# Side-chain edits to a minibinder against DinB

The target is DNA damage-inducible protein DinB from Flavobacteriales, or possibly one domain of it. Its binding site is mostly helical and mixes hydrophobic and charged side chains.

Target sequence: MNIINHDNYISIYDGIEVVDALQTRIADIKKTLIIVTELEKWDYAYAEEKWTIKEMIQHCIDCERIFSYRAQHIAREDQQILNFFDENAYVVTSNAKDRKPEELIKEWTNLMKATYFQFESFNNEILHKIGKVGDREFSVEKIGYVIAGHSIHHMNVINERYL

Starting 91-residue minibinder: SLLASDGDGAGEVLTPQQVKDEAQIKANFARLKGILERLEKATSDGERQALVAEARQLAADVAEHAKSVDPENKALLEHLYKVIQNVIKRN

This is the structural model for those sequences.
């Protein structure tokens, strides 16, 4: 994920605290997923080479874990190298298409709540700690905004292209 | 409710009006699903425009219902309204 995508995810939260971004997105995401369920669109993709909604939600789940780990890594001042990951390879090797929607919803909901409590635990000193992912620098706080913005970006794609 | 909690074993009691509202919301989803299925199969501009007109009426009905439901269902109906507007715009 490049720096331009991260800036786009952050800018939608101008003037909003990171913990509020992480909390309020949960209700919005659940509303979208209720609509996906009611319209029976979980297995739908708008083109053959595009993810199904199941695959997109699996991607969001994978990102939730990875980005939350990056936040933890930097918050704990771990000096090991953080690398980018191949999101398409992760979806291809996943079992997303065979998963039940209710399992995906439950998993992601619980992860989003855990992420909220993770960031709620960070004081201002921790939120301002800087680390590297690849060659790029991120504060703990910026990673929190990226988590929230990335999740809403995919909800927007669902609403605009899949529903 | 359509926004029910994670199911920790505690029962939620809906008022008779809330039961009626949730049934109407379910009916509105069924209407939208039917419109989308027919739009996918539409073969003429006339058929497509008739289906877009149905979607406009559904959006109006959803917006009107949103004025009188509880806050949770209001938020869901407002989200559904936006989904319907996107369907209208792209057709």
């Amino acid at each position: 994920m490049n720096i331009i995508n991260h800036d786009n995810y952050i800018s939608i939260y101008d003037g909003i605290e990171v913990v509020d971004a992480l909390q309020t997105r949960i209700a919005d995401i659940k509303k979208t997923l209720i609509i996906v369920t009611e319209l029976e669109k979980w297995d739908y993709a708008y083109a053959e080479e595009k993810w199904t909604i199941k695959e997109m939600i699996q991607h969001c789940i994978d990102c939730e874990r990875i980005f939350s780990y990056r936040a933890q890594h930097i918050a704990r001042e771990d000096q090991q190298i953080l690398n980018f990951f191949d999101e398409n390879a992760y979806v291809v090797t996943s079992n997303a298409k065979d998963r039940k929607p209710e399992e995906l919803i439950k998993e992601w909901t619980n992860l989003m709540k855990a992420t909220y409590f993770q960031f709620e635990s960070f004081n201002n000193e921790i939120l301002h700690k800087i680390g590297k992912v690849g060659d790029r620098e991120f504060s703990v706080e910026k990673i929190g905004y990226v988590i929230a913005g990335h999740s809403i970006h995919h909800m927007n794609v669902i609403n605009e292209r899949y529903l | 409710s359509l926004l029910a909690s994670d199911g920790d074993g505690a029962g939620e009691v809906l008022t008779p009006q809330q039961v009626k509202d949730e049934a109407q919301i379910k009916a509105n989803f069924a209407r939208l699903k039917g419109i989308l299925e027919r739009l996918e199969k539409a073969t003429s501009d006339g058929e497509r425009q008739a289906l877009v007109a149905e979607a406009r009426q559904l959006a109006a009905d959803v917006a009107e219902h949103a004025k009188s439901v509880d806050p949770e269902n209001k938020a869901l109906l407002e989200h559904l309204y936006k989904v319907i507007q996107n369907v209208i715009k792209r057709n």

The binder's first and third helices cover target Ile34, Ile35 and Leu39, along with Lys31, Glu38 and Glu40 beside them, while a binder loop reaches target Lys113. Every structure and binding outcome here comes from computation, not experiment. Each round is compared with the baseline, the best design so far.

## Round 1: isoleucine in place of Leu80

When isoleucine is introduced in place of Leu80, the predicted complex is tighter. On the binder's third helix, leucine only grazes target Ile35, whereas isoleucine rests against it. Branching nearer the backbone may fill that space better. The edit joins the baseline.

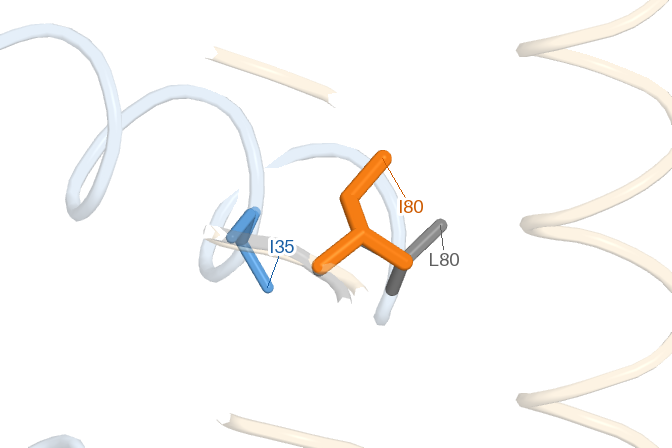
Isoleucine (orange) in place of binder Leu80 (gray), with target Ile35 (blue). Each close-up shows one of several predicted models, with close polar atoms joined by dashes; a bond that most other predictions lack is treated as absent in the text.

## Round 2: asparagine in place of Phe29, alanine in place of Leu76

This variant is predicted to bind far less strongly. In the baseline, binder Phe29 contacts target Ile35 and Glu38, and binder Leu76 contacts target Lys31 and Ile34. The variant cannot be placed reliably. Lost hydrophobic cover is a plausible cause, though neither edit can be singled out.

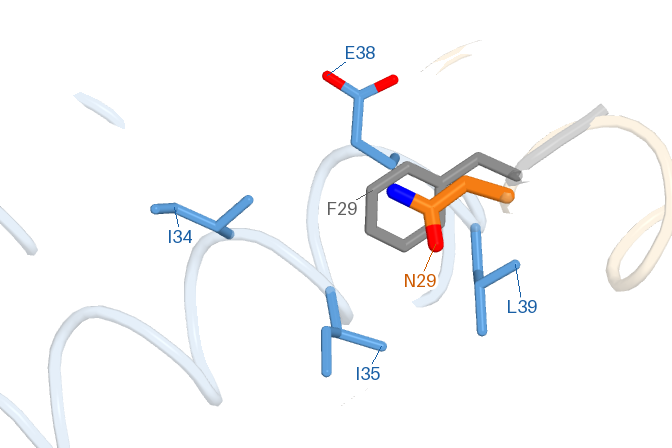
Asparagine in place of binder Phe29, overlaid on the baseline pose, with target Ile34, Ile35, Glu38 and Leu39.

## Round 3: arginine in place of Leu2

With arginine at this loop position, predicted binding falls sharply. Binder Leu2 lies against target Glu38, so a positive charge might seem suitable, yet no convincing bound arrangement emerges. The contacts leave the size of the loss unexplained.

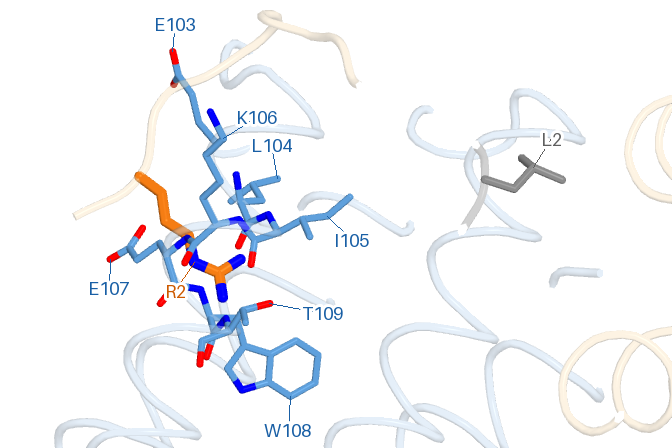
Arginine in place of binder Leu2, overlaid on the baseline pose, with target Glu103 through Thr109.

## Round 4: alanine in place of Lys26, methionine in place of Arg90

Our model estimates that these edits greatly diminish binding. In the baseline, binder Lys26 forms a salt bridge with target Glu38, and binder Arg90 hydrogen-bonds to the backbone of target Leu163. The variant's placement is uncertain, and losing either interaction could matter.

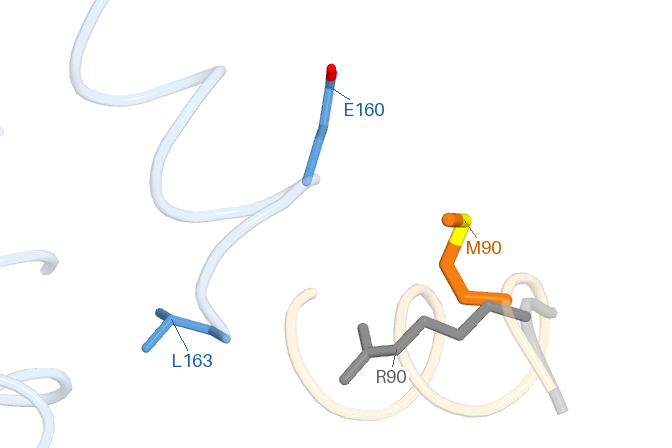
Methionine in place of binder Arg90, with target Glu160 and Leu163.

## Round 5: valine in place of Phe29, leucine in place of Ala75

Judged against the baseline, this variant's predicted hold is looser. Binder Val29 still touches target Glu38 but trades Ile35 for Leu39, while binder Leu75 meets target Lys31 as alanine does. Binder Leu3 gains target Ile34, and binder Lys26 loses its salt bridge. Valine's weak helix preference may contribute, but the edits are not separated.

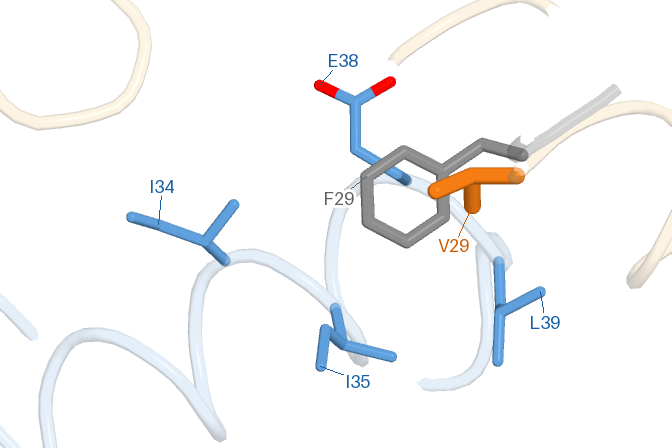
Valine in place of binder Phe29, with target Ile34, Ile35, Glu38 and Leu39.

## Round 6: glutamine in place of Leu76

When glutamine is introduced here, the modelled complex is much weaker. Binder Leu76 sits against target Lys31 and Ile34, and the variant finds no dependable pose. This single edit suggests that a polar amide is poorly suited to that hydrocarbon surface.

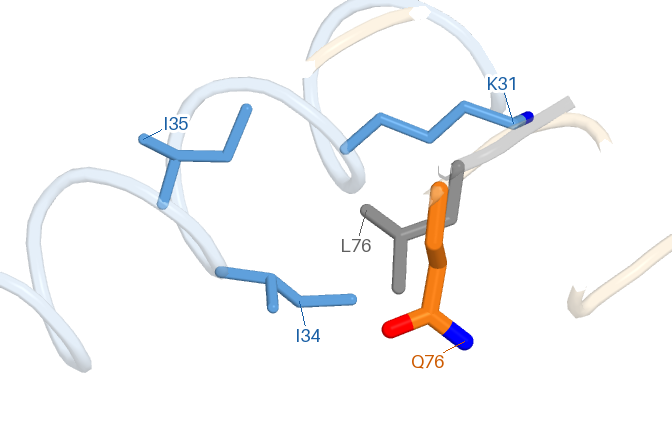
Glutamine in place of binder Leu76, overlaid on the baseline pose, with target Lys31, Ile34 and Ile35.

## Round 7: tyrosine in place of Lys33

The tyrosine variant is expected to bind far less strongly. Lys33, on the binder's first helix, forms a salt bridge with Glu40 in a target loop. Tyrosine touches target Leu39 and Glu40 but lacks the charge, which probably explains the drop. A new bridge from binder Asp6 to target Lys30 does not compensate.

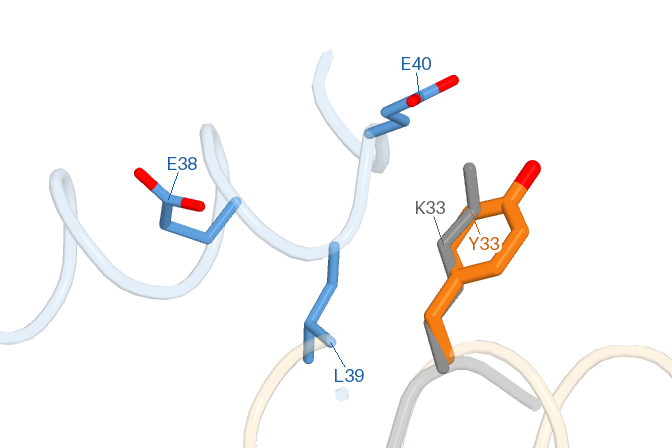
Tyrosine in place of binder Lys33, with target Glu38, Leu39 and Glu40.

## Round 8: leucine in place of Phe29

With leucine at this first-helix position, predicted binding rises. The side chain keeps contact with target Glu38 but leaves Ile35. Binder Asp6 gains a salt bridge to target Lys30, while binder Lys26 loses its bridge to target Glu38. These exchanges do not clearly explain the gain, though a smaller, helix-friendly side chain may seat more easily. The baseline now carries Leu29 and Ile80.

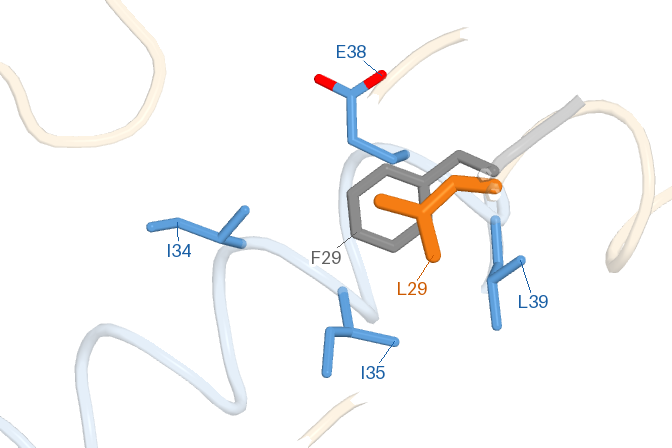
Leucine in place of binder Phe29, with target Ile34, Ile35, Glu38 and Leu39.

## Round 9: arginine in place of Lys33

Our model estimates that arginine leaves binding about unchanged. It preserves the contact with target Leu39 and the bridge to Glu40, and adds a hydrogen bond to the backbone of target Glu38. Binder Leu2 also gains target Ile34. Either positive side chain seems sufficient, and the baseline keeps Lys33.

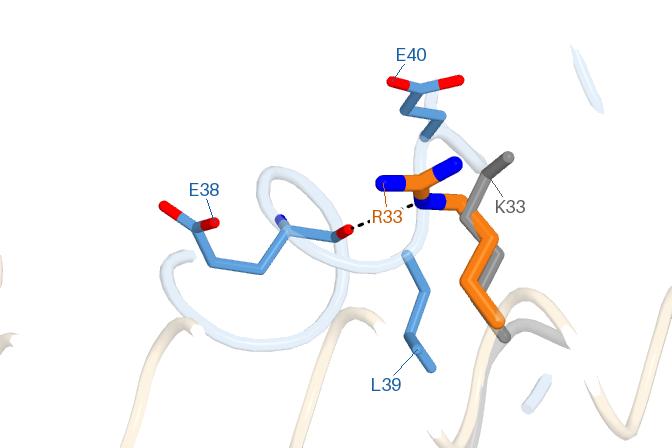
Arginine in place of binder Lys33, with target Glu38, Leu39 and Glu40.

## Round 10: tryptophan in place of Ile80, valine in place of Arg90

Against the baseline, this variant's computed hold is far looser, and no trustworthy pose results. Tryptophan may crowd target Ile35 where isoleucine fits, and valine's side chain cannot make arginine's hydrogen bond to target Leu163. Either or both could be responsible.

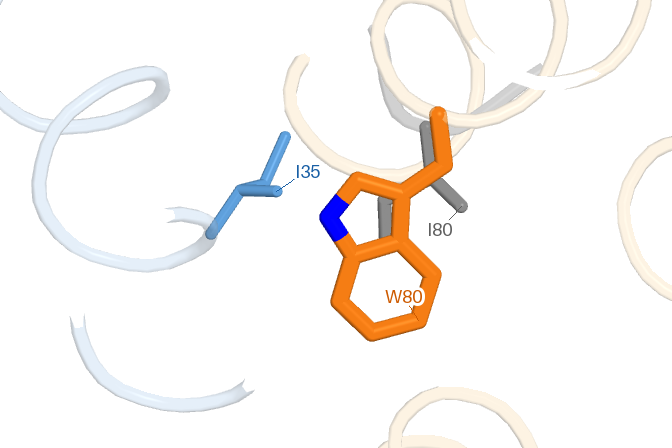
Tryptophan in place of binder Ile80, overlaid on the baseline pose, with target Ile35.

## Round 11: isoleucine in place of Ser5, glutamine in place of His79

When these edits are introduced, the predicted complex is tighter. In the binder loop, Ser5 has no steady partner, whereas isoleucine nestles among target Lys30, Leu33, Ile34 and Ile105. Binder Gln79 retains histidine's contact with target Lys31 and hydrogen bond to Thr32, but loses target Ile35 and Asn159.

Elsewhere, binder Leu2 gains target Ile34, binder Asp6 hydrogen-bonds to target Thr109, and binder Glu72 pairs with target Lys31. Hydrophobic anchoring of the loop is plausible, but the credit belongs to the pair. Both edits enter the baseline.

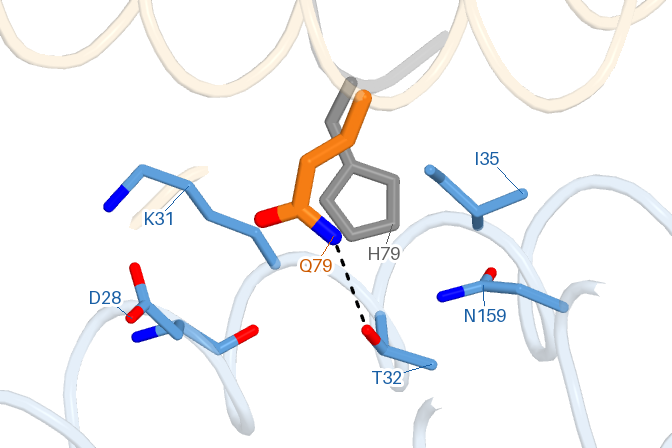
Glutamine in place of binder His79, with target Asp28, Lys31, Thr32, Ile35 and Asn159.

## Round 12: valine in place of Ile5, phenylalanine in place of Leu29

This variant is predicted to bind less strongly. The shorter valine keeps target Ile34 and Ile105 but misses Lys30 and Leu33. Phenylalanine spreads from target Glu38 onto Ile34, Ile35 and Leu39. Binder Lys26 regains its salt bridge, while binder Asp6 and Glu72 each lose one. The result agrees with the preference for leucine in round 8, although valine may share the cost.

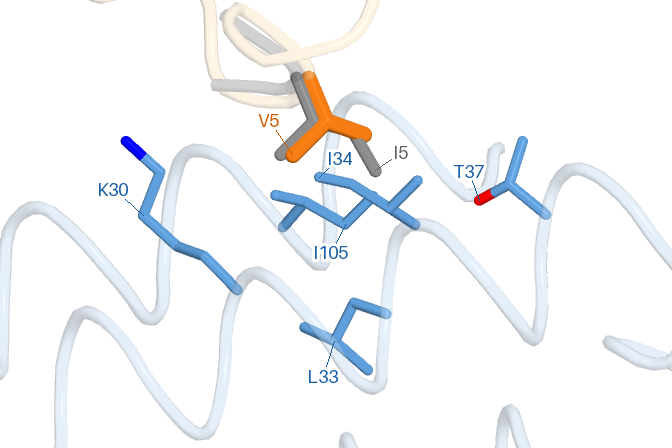
Valine in place of binder Ile5, with target Lys30, Leu33, Ile34, Thr37 and Ile105.

## Round 13: methionine in place of Leu32

With methionine here, predicted binding stays about level. Both side chains lean on target Leu39, which apparently accepts either hydrophobic shape. Binder Leu29 gains target Ile35, and binder Glu72 loses its bridge. The baseline keeps Leu32.

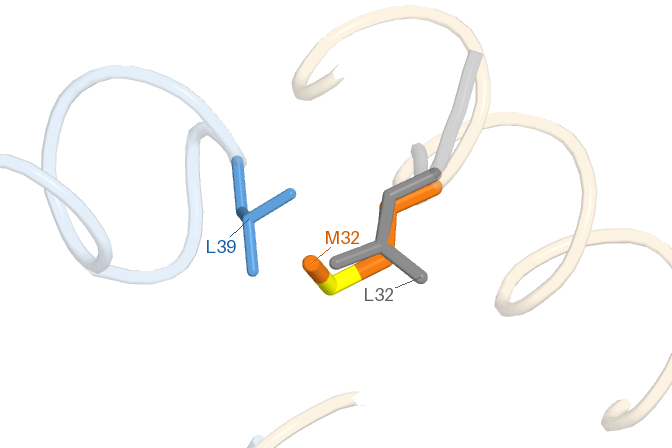
Methionine in place of binder Leu32, with target Leu39.

## Round 14: isoleucine in place of Lys33

Our model estimates that isoleucine greatly diminishes binding. It still touches target Leu39 but loses Glu40 entirely. The links from binder Asp6 to target Thr109 and from binder Glu72 to target Lys31 also disappear. Alongside the tyrosine and arginine results, this points to a need for positive charge.

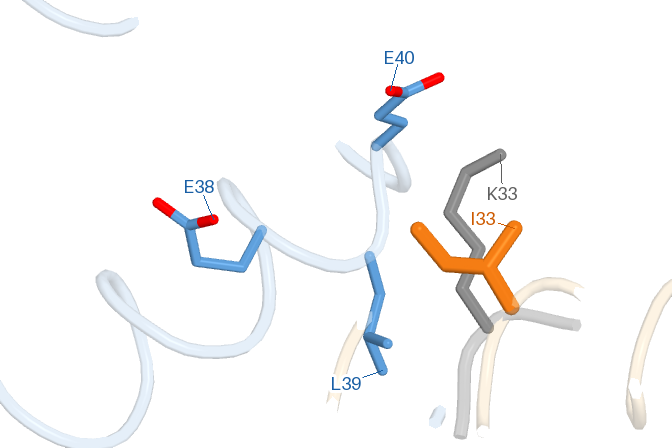
Isoleucine in place of binder Lys33, with target Glu38, Leu39 and Glu40.

## Round 15: lysine in place of Gln79

Judged against the baseline, the lysine variant's predicted hold is neither clearly firmer nor looser. Lysine stays against target Lys31 and exchanges the hydrogen bond to target Thr32 for a salt bridge to target Asp28, seemingly an even trade. The baseline keeps Gln79.

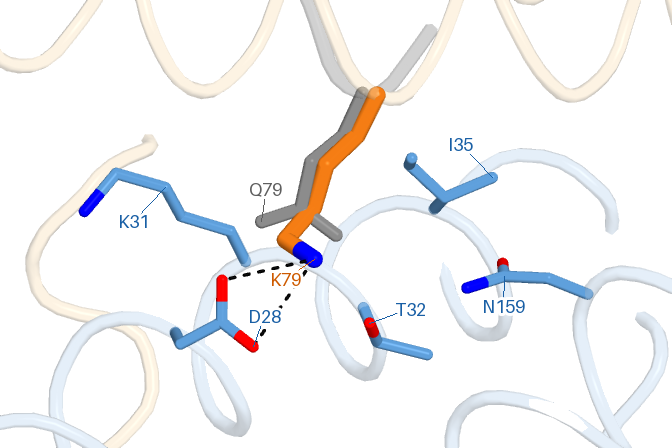
Lysine in place of binder Gln79, with target Asp28, Lys31, Thr32, Ile35 and Asn159.

## What DinB wants from a binder

The best design is the round 11 variant, carrying Ile5, Leu29, Gln79 and Ile80. Its predicted binding is far better than that of the start, and its interface is modelled with confidence.

Final sequence: SLLAIDGDGAGEVLTPQQVKDEAQIKANLARLKGILERLEKATSDGERQALVAEARQLAADVAEHAKSVDPENKALLEQIYKVIQNVIKRN

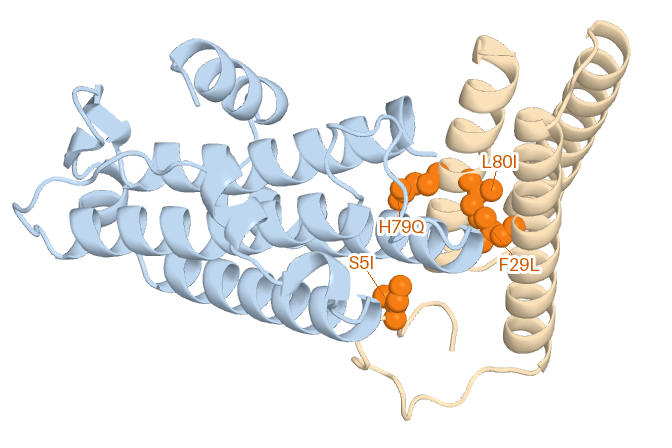
The final complex, with the target pale blue, the binder pale orange and side chains differing from the start as orange spheres.

The predictions favor medium-sized aliphatic side chains along the target helix: binder Leu76 over target Lys31, Ile34 and Ile35, binder Ile80 against target Ile35, and binder Leu29 beside target Glu38. Binder position 32 accepts leucine or methionine against target Leu39. Isoleucine at binder position 5 is favored too, though it is tested only alongside other edits.

Among polar contacts, they favor lysine or arginine at binder position 33, facing target Glu40, and accept glutamine or lysine at binder position 79.

They disfavor an uncharged residue at binder position 33, glutamine at 76 and arginine at 2. Paired edits also advise caution about bulk at binder position 80 and about removing binder Lys26 or Arg90.